User: A tryptophan sits in a loop of my target, a thioredoxin-family thiol-disulfide isomerase, at the site my 69-residue minibinder is meant to cover.

Target sequence: MPLRMGTPLPELTGATEWINGEVTREQLLGSPVLVHFFAKSCPICHDNMPTVAEWRDRYADLGLKVVAIHMPREQSDTDLEAVRADIEALGIKEPCAIDNLHAIGERFENQLWPAYYVFDAEGVMRGRAGGYAGLRMIEPILKRVLGVEEATV

Starting binder: SRSREERERERRANLRYARLHLAQAVEELGYLRAELERRGSLDRVEEGMVEAYLEALDNAREPLEKARR

The predicted pose of the binder on its target:
């Protein structure tokens, strides 16, 4: 079952490896959080990554914390060297869990690539979206949690 | 060469991946169906999702065969 609205931010334990530092659920509480799932083999994830990076940088002053989760969707996605290289090439500077065993993905009950989960400062999920239109669908939710008016154009 | 245990783990992983791809299919199509029901139409981006999705479904058969052996 996908996570329901109002669900607490799950634990981020069980990653195979962390890139750019490890982060815990406790460290994220007190901040709005965007968690995004991707895979090296996922073209839509790659196409969307510049926008995610822009949000990370633009909204840092509003307290936004961003966490990336690499969740394999095929065997080739478990190659740690290739995944580390992909993370660098994508410009992922936020903490990134490599989740080869799906330990984090299972707690999120994630079934989509890409996937986006927005939590408020109390660790309560305010929205989730994913797949082809996921970035478009999650953006207004993210802006609402941050208190930013949606730009129309 | 790979052991029997390694081949079994690979087979189970492929079944998990195939299940998750199918689950994504169901969720994305459900979204499109719900929007069509609610609005009576899909926008241009959503129409592109349908086409890309049908091609992906056509291409999903081989991973399922590989997972069965």
């Amino acid at each position: 079952m996908p996570l329901r609205m109002g669900t607490p931010l799950p634990e981020l334990t069980g990653a195979t490896e962390w890139i750019n530092g490890e982060v815990t659920r406790e460290q994220l509480l007190g901040s709005p959080v965007l968690v995004h799932f991707f895979a090296k083999s996922c073209p839509i994830c790659h196409d969307n990554m510049p926008t995610v990076a822009e949000w990370r940088d633009r909204y840092a002053d509003l307290g936004l914390k961003v966490v990336a989760i690499h969740m394999p969707r095929e065997q080739s996605d478990t190659d740690l060297e290739a995944v580390r290289a992909d993370i660098e090439a994508l410009g992922i500077k936020e903490p990134c869990a490599i989740d080869n065993l799906h330990a984090i993905g299972e707690r999120f009950e994630n079934q989509l690539w890409p996937a986006y989960y927005v939590f408020d400062a109390e660790g309560v999920m305010r929205g989730r979206a994913g797949g082809y239109a996921g970035l478009r669908m999650i953006e207004p939710i993210l802006k609402r949690v941050l208190g930013v008016e949606e730009a129309t154009v | 060469s790979r052991s029997r245990e390694e081949r079994e783990r690979e087979r189970r992983a492929n079944l998990r991946y195939a299940r998750l791809h199918l689950a994504q299919a169901v969720e994305e199509l459900g979204y499109l169906r719900a929007e069509l029901e609610r609005r009576g139409s899909l926008d241009r981006v959503e129409e592109g999702m349908v086409e890309a999705y049908l091609e992906a479904l056509d291409n999903a058969r081989e991973p399922l065969e590989k997972a069965r052996r």

How do the two fit together?

Advisor: That tryptophan is the target's Trp113. The binder's first helix runs across its loop and the one from Pro72 to Gln75, while both helices approach the target's Tyr132. Every structure and binding effect here is computed, not measured. Each variant is compared with the template, the best design so far.

User: What does leucine in place of Asn59, on the binder's second helix, do?

Advisor: Predicted affinity is essentially unchanged. Neither side chain makes steady contact with the target, so the added hydrophobic surface seems to go unused. The binder's Glu28 loses its hydrogen bond to the backbone of the target's Tyr132. The starting design remains the template.

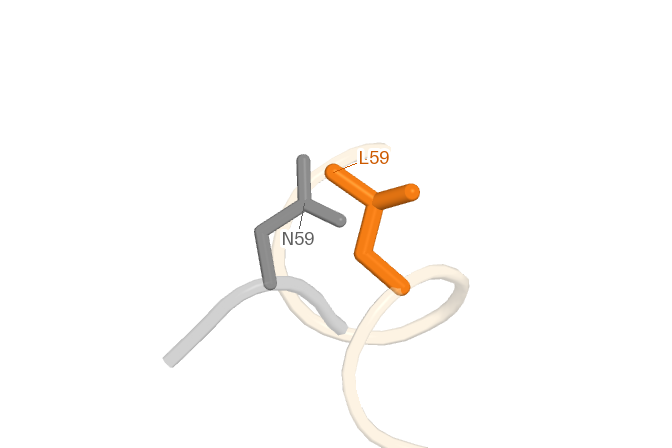
Leucine in place of Asn59, overlaid with no target residue close enough to draw; close-ups show old side chains in gray, new ones in orange and target residues in blue. Only one of the repeated predictions is pictured each time, with dashes for its possible hydrogen bonds; the text follows the consensus of the predictions, so the two can differ.

User: And phenylalanine in place of Glu46, on the same helix?

Advisor: This also leaves predicted affinity about level, and it is not kept. Glu46 forms a salt bridge with the target's Arg136, whereas phenylalanine finds no steady partner. The binder's Asp43 and Val45 also lose Arg136, while its Asn14 gains a hydrogen bond to the target's Gln75. Arg136 therefore looks dispensable, unless that new bond compensates.

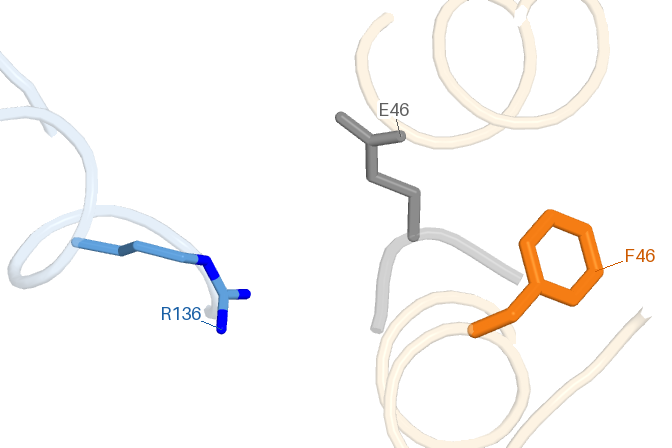
Phenylalanine in place of Glu46, with the target's Arg136.

User: On the first helix, what about tyrosine in place of Arg16 with phenylalanine in place of Tyr31?

Advisor: The pair is predicted to destabilize the complex severely, and no reliable binding arrangement emerges. In the template, Arg16 grazes the target's His102 and Tyr31 rests against its Met137. One substitution removes a charge and the other a hydroxyl, but their effects cannot be separated.

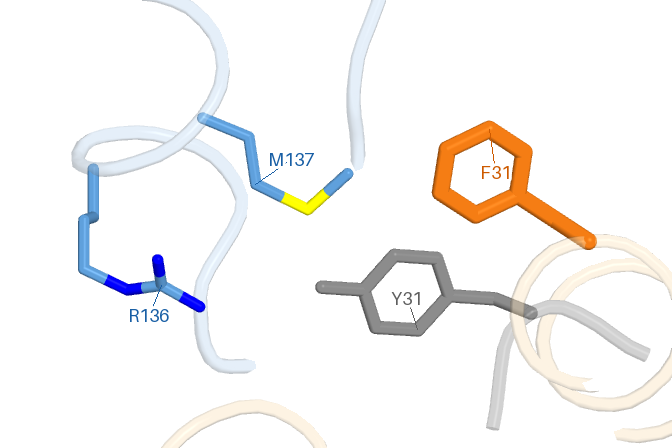
Phenylalanine in place of Tyr31, with the target's Arg136 and Met137.

User: Suppose the only change is phenylalanine in place of Tyr17.

Advisor: Predicted affinity is lower, and the binder's placement becomes uncertain. Tyr17, on the first helix, lies against the target's Pro72, Arg73, Glu74, Gln75 and His102. Phenylalanine keeps the ring, so the missing hydroxyl probably matters in this largely polar patch, although no specific hydrogen bond accounts for it.

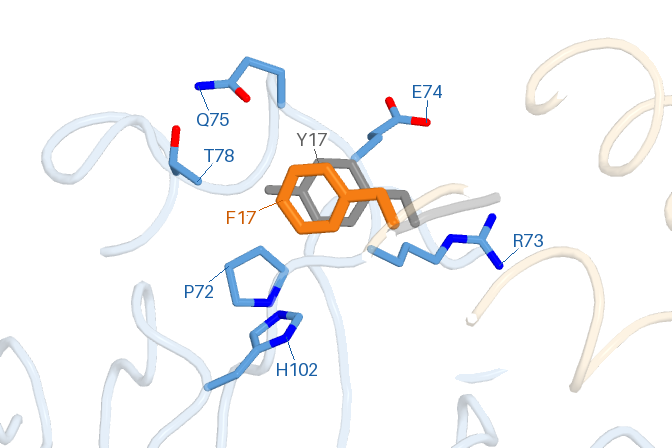
Phenylalanine in place of Tyr17, with the target's Pro72 to Gln75, Thr78 and His102.

User: How about glutamine in place of Pro63, late in the second helix?

Advisor: This substitution is predicted to stabilize the complex. Proline has no steady target contact, while glutamine reaches the target's Glu74. Removing proline also restores a backbone NH, which may make the helix more regular. The binder's Val45 slips off the target's Arg136, but this variant becomes the template.

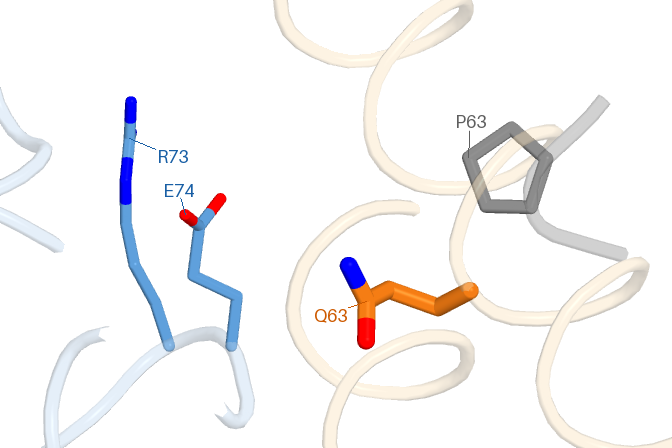
Glutamine in place of Pro63, with the target's Arg73 and Glu74.

User: What happens with alanine in place of Glu51 and leucine in place of Asn59?

Advisor: Predicted affinity is far lower, so neither is kept. Position 51 makes no steady contact either way, and Leu59 brushes the target's Arg73 and Glu74 where asparagine brushes only Arg73. The binder's Ala23 leaves the target's Gln111. These small shifts hardly explain the drop. Leucine's earlier neutrality casts suspicion on losing Glu51, but that comparison involves a different template.

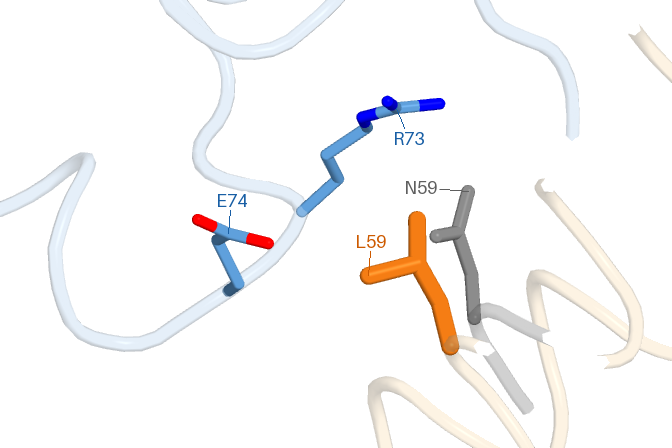
Leucine in place of Asn59, with the target's Arg73 and Glu74.

User: And leucine in place of Arg16 with glutamine in place of Glu55?

Advisor: Together they make little difference to predicted affinity, and the template stands. Arg16 lightly touches the target's His102 and Glu106, and leucine only His102. Gln55, on the second helix, loses glutamate's salt bridge to the target's Arg73, while the binder's Tyr17 loses His102. Neither charge appears essential, though opposing effects could cancel.

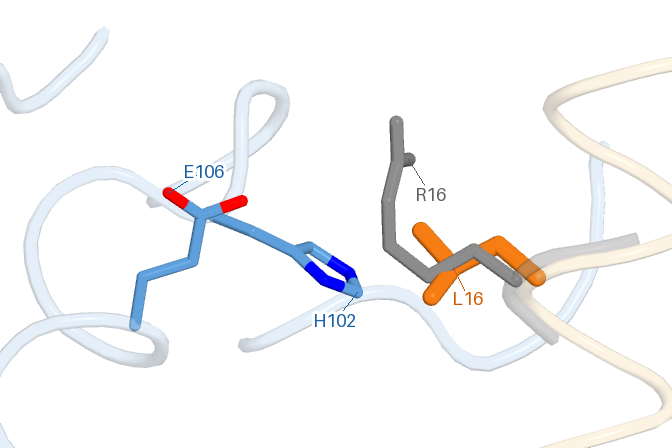
Leucine in place of Arg16, with the target's His102 and Glu106.

User: What about glutamine in place of Tyr17 and valine in place of Glu28?

Advisor: The predicted result is a much less stable complex, with no dependable placement of the binder. Tyr17's broad ring is gone, as is the carboxylate of Glu28, a first-helix residue that lies against the target's Gly131 and Tyr132 and hydrogen-bonds to the latter's backbone. Valine's side chain cannot make that bond. Either loss could be responsible.

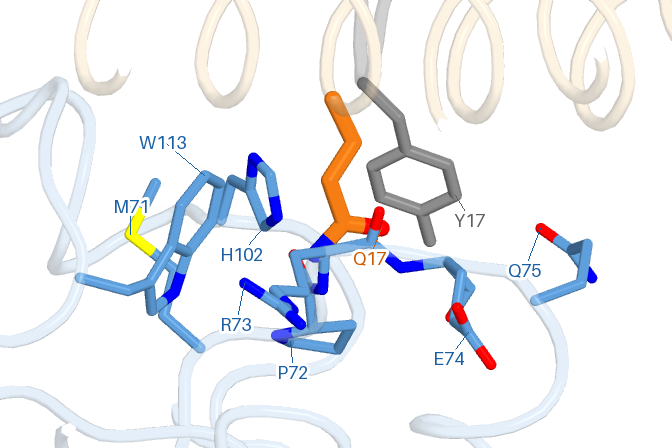
Glutamine in place of Tyr17, overlaid on the template's pose, with the target's Met71 to Gln75, His102 and Trp113.

User: How does phenylalanine in place of Leu20 fare with aspartate in place of Glu28?

Advisor: Predicted affinity falls sharply, again without a trustworthy model of the complex. Leu20, on the first helix, sits against the target's Gln111 and Trp113, and phenylalanine is bulkier. Aspartate keeps Glu28's charge but is one carbon shorter, so it may not reach the target's Tyr132 backbone. This variant cannot tell those causes apart.

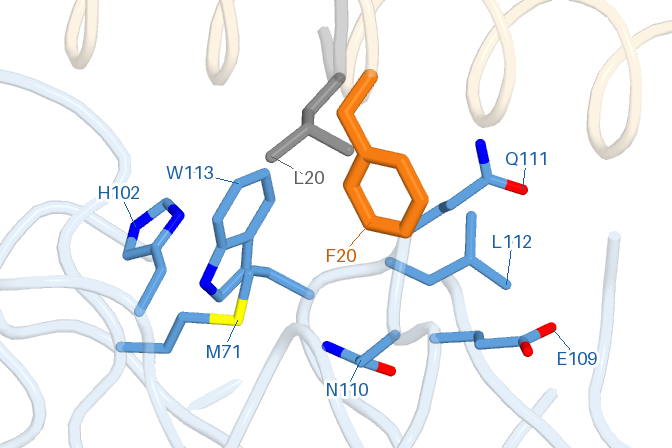
Phenylalanine in place of Leu20, overlaid on the template's pose, with the target's Met71, His102 and Glu109 to Trp113.

User: What does glutamine in place of His21 do?

Advisor: It is predicted to destabilize the complex, so it is dropped. From the first helix, both residues lean on the target's Arg73 and hydrogen-bond to its backbone. The binder's Gln63 gains a bond to that backbone too, while its Ala23 leaves the target's Gln111. The contacts offer no clear cause, though glutamine's flexibility may make it costlier to hold still.

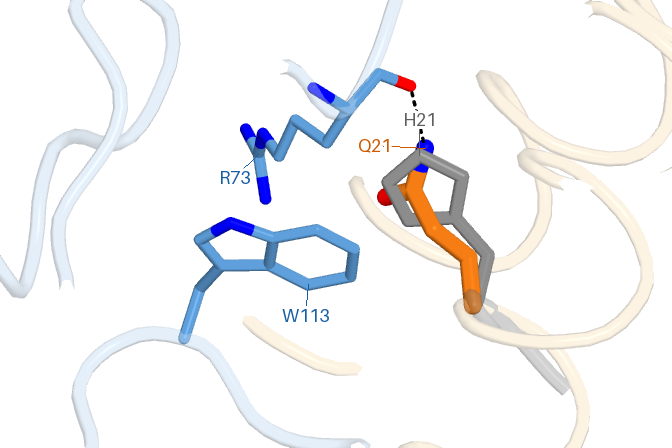
Glutamine in place of His21, with the target's Arg73 and Trp113.

User: And alanine in place of Met49, together with leucine in place of Asn59?

Advisor: Predicted affinity is higher, and both substitutions enter the template. Ala49, on the second helix, still touches the target's Tyr132, and Leu59 skims its Arg73 and Glu74. The binder's Leu32 now meets Tyr132, and its Ala52 and Tyr53 meet the target's Ile44, while contacts with the target's Gln111, Leu112 and Gly131 are lost. A smaller residue 49 plausibly lets the helix settle closer, but the gain belongs to the pair.

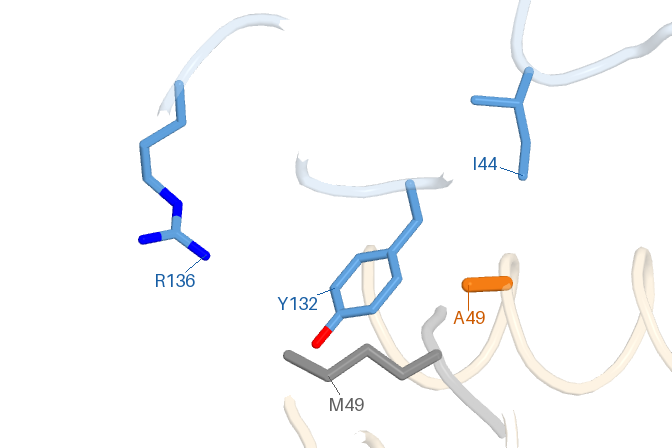
Alanine in place of Met49, with the target's Ile44, Tyr132 and Arg136.

User: What if we then put isoleucine in place of Ala49?

Advisor: That is predicted to destabilize the complex greatly, so alanine stays. Isoleucine touches the target's Ile44 as well as Tyr132, but the binder's Tyr53 loses both its packing against Tyr132 and a hydrogen bond to that residue's backbone. The binder's His21 also leaves the target's Trp113. The branched side chain probably wedges the surfaces apart.

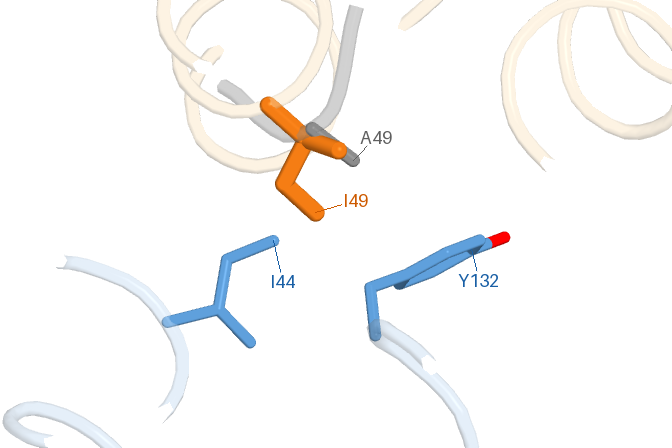
Isoleucine in place of Ala49, with the target's Ile44 and Tyr132.

User: How about histidine in place of Tyr17?

Advisor: Here predicted affinity is much lower. The template's tyrosine covers the target's Pro72, Arg73, Glu74 and His102, whereas histidine merely grazes His102. The binder shifts, its Leu32 leaving the target's Tyr132 and its Ala52 and Tyr53 leaving Ile44. The smaller ring seems unable to hold the helix in position.

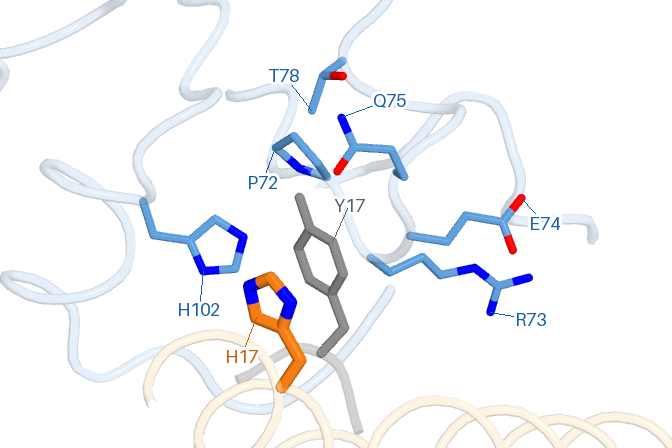
Histidine in place of Tyr17, with the target's Pro72 to Gln75, Thr78 and His102.

User: And asparagine in place of His21?

Advisor: Predicted affinity is far higher, making this the new template. Asparagine keeps the hydrogen bond to the target's Arg73 backbone while giving up histidine's packing against Arg73 and Trp113. The binder's Leu59 now rests on the target's Glu74. A short amide may make the bond with less crowding than histidine or the longer glutamine.

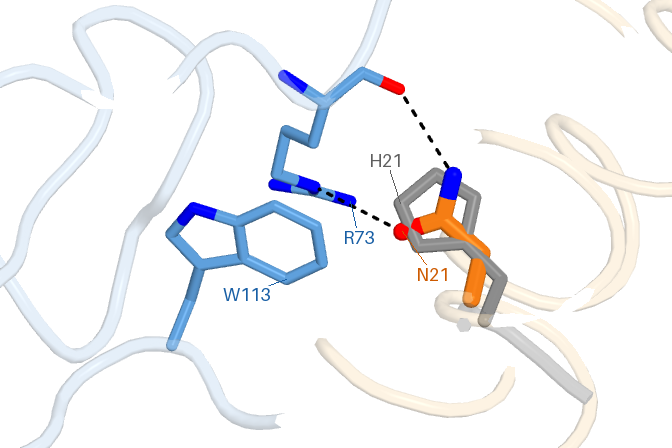
Asparagine in place of His21, with the target's Arg73 and Trp113.

User: What about alanine in place of Leu32, on the first helix?

Advisor: The substitution is predicted to destabilize the complex and is not kept. Leucine touches the target's Tyr132, which alanine cannot steadily reach. The binder's Ala52 and Tyr53 also lose the target's Ile44, and Tyr53 loses its hydrogen bond. New packing by the binder's Glu27 and Glu28 apparently cannot replace this hydrophobic cluster.

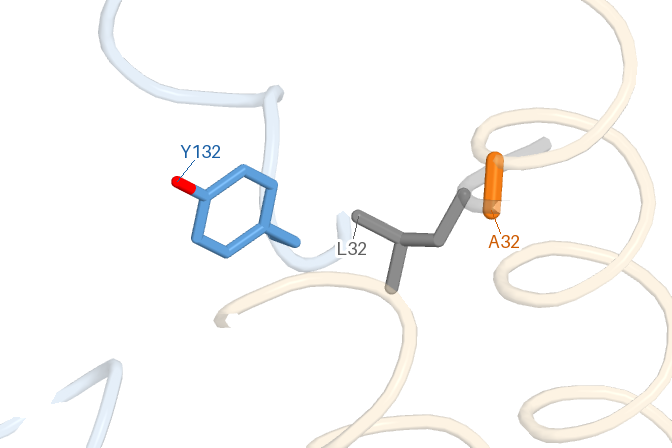
Alanine in place of Leu32, with the target's Tyr132.

User: How does asparagine in place of Tyr17 compare?

Advisor: Its predicted affinity is lower than the template's, so tyrosine stays. Of tyrosine's four target partners, asparagine retains only Arg73. Farther away, the binder's Leu32 leaves the target's Tyr132, and its Tyr53 loses Ile44 and the backbone hydrogen bond. Polarity without the large ring seems insufficient.

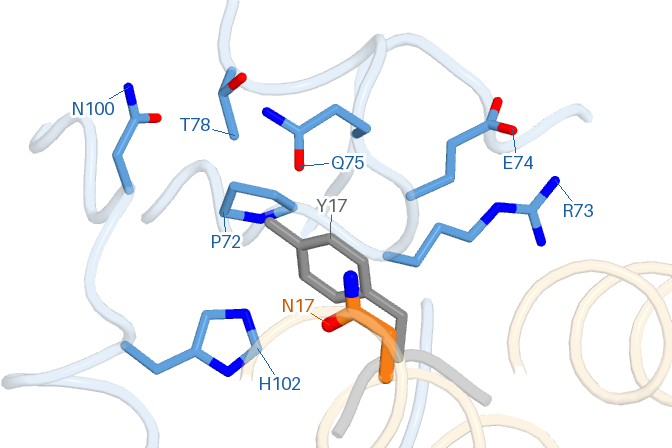
Asparagine in place of Tyr17, with the target's Pro72 to Gln75, Thr78, Asn100 and His102.

User: And methionine in place of Ala52?

Advisor: Predicted affinity drops, and the template is retained. Both side chains reach from the second helix to the target's Pro43 and Ile44, so the contacts do not explain the loss. Methionine gains no new partner and may simply be too large for a close approach.

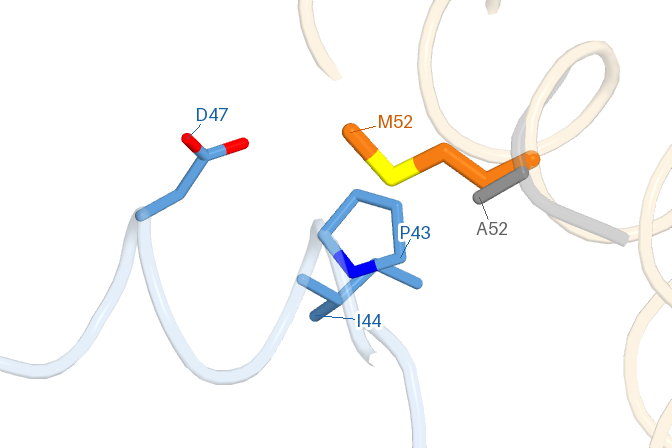
Methionine in place of Ala52, with the target's Pro43, Ile44 and Asp47.

User: What does phenylalanine in place of Leu20 do by itself?

Advisor: Predicted affinity barely moves, so leucine stays. The ring keeps the target's Gln111 and Trp113 and adds Met71 and His102, without evident benefit. This tolerance points to Asp28 as the trouble in the earlier pairing, although the template has since changed.

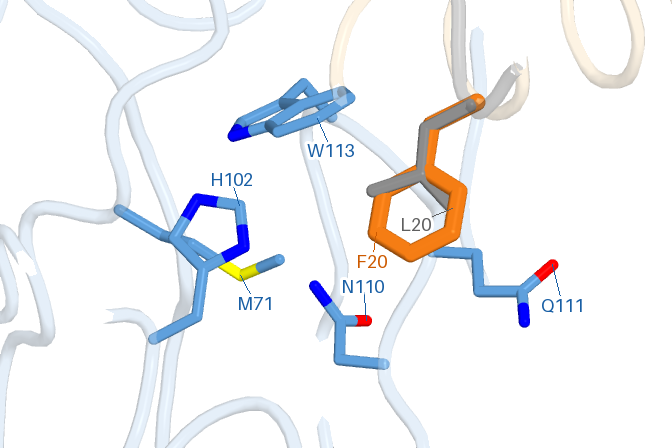
Phenylalanine in place of Leu20, with the target's Met71, His102, Asn110, Gln111 and Trp113.

User: Which design comes out best overall?

Advisor: The one carrying Asn21, Ala49, Leu59 and Gln63. Its predicted affinity is far higher than the starting design's, and its interface is modelled with confidence.

Final sequence: SRSREERERERRANLRYARLNLAQAVEELGYLRAELERRGSLDRVEEGAVEAYLEALDLAREQLEKARR

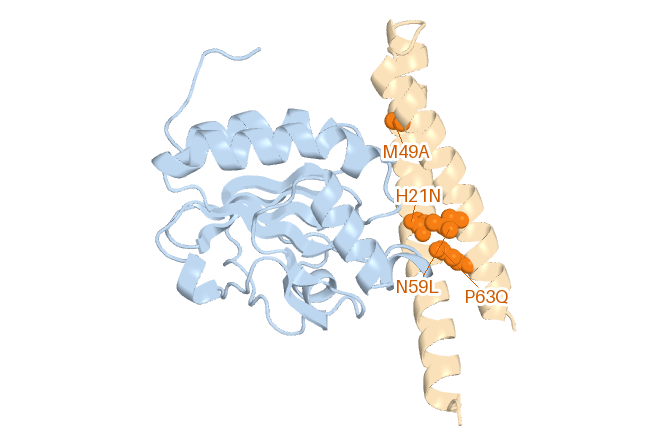
The whole final complex, with the target pale blue, the binder pale orange and side chains that differ from the start as orange spheres.

User: So what does this target want from a binder?

Advisor: The predictions favor hydrogen bonds to its loop backbones, supported by closely fitted packing. On the binder, they favor tyrosine at 17 against the target's Pro72 to Glu74, with short Asn21 and Gln63 bonding to the Arg73 backbone. Binder position 20 accepts leucine or phenylalanine beside the target's Trp113, whose backbone bonds to the binder's Gln24, a residue never varied.

Around the target's Tyr132 and Ile44, they favor leucine at binder position 32 and alanines at 49 and 52, with the binder's Glu28 and Tyr53 bonding to the Tyr132 backbone. The salt bridges to the target's Arg136 and Arg73 seem to count for little. The predictions argue against replacing Tyr17, adding bulk at 49 or 52, trimming Leu32, using longer side chains at 21 or leaving proline at 63, and, less certainly, against shortening Glu28 or removing Glu51.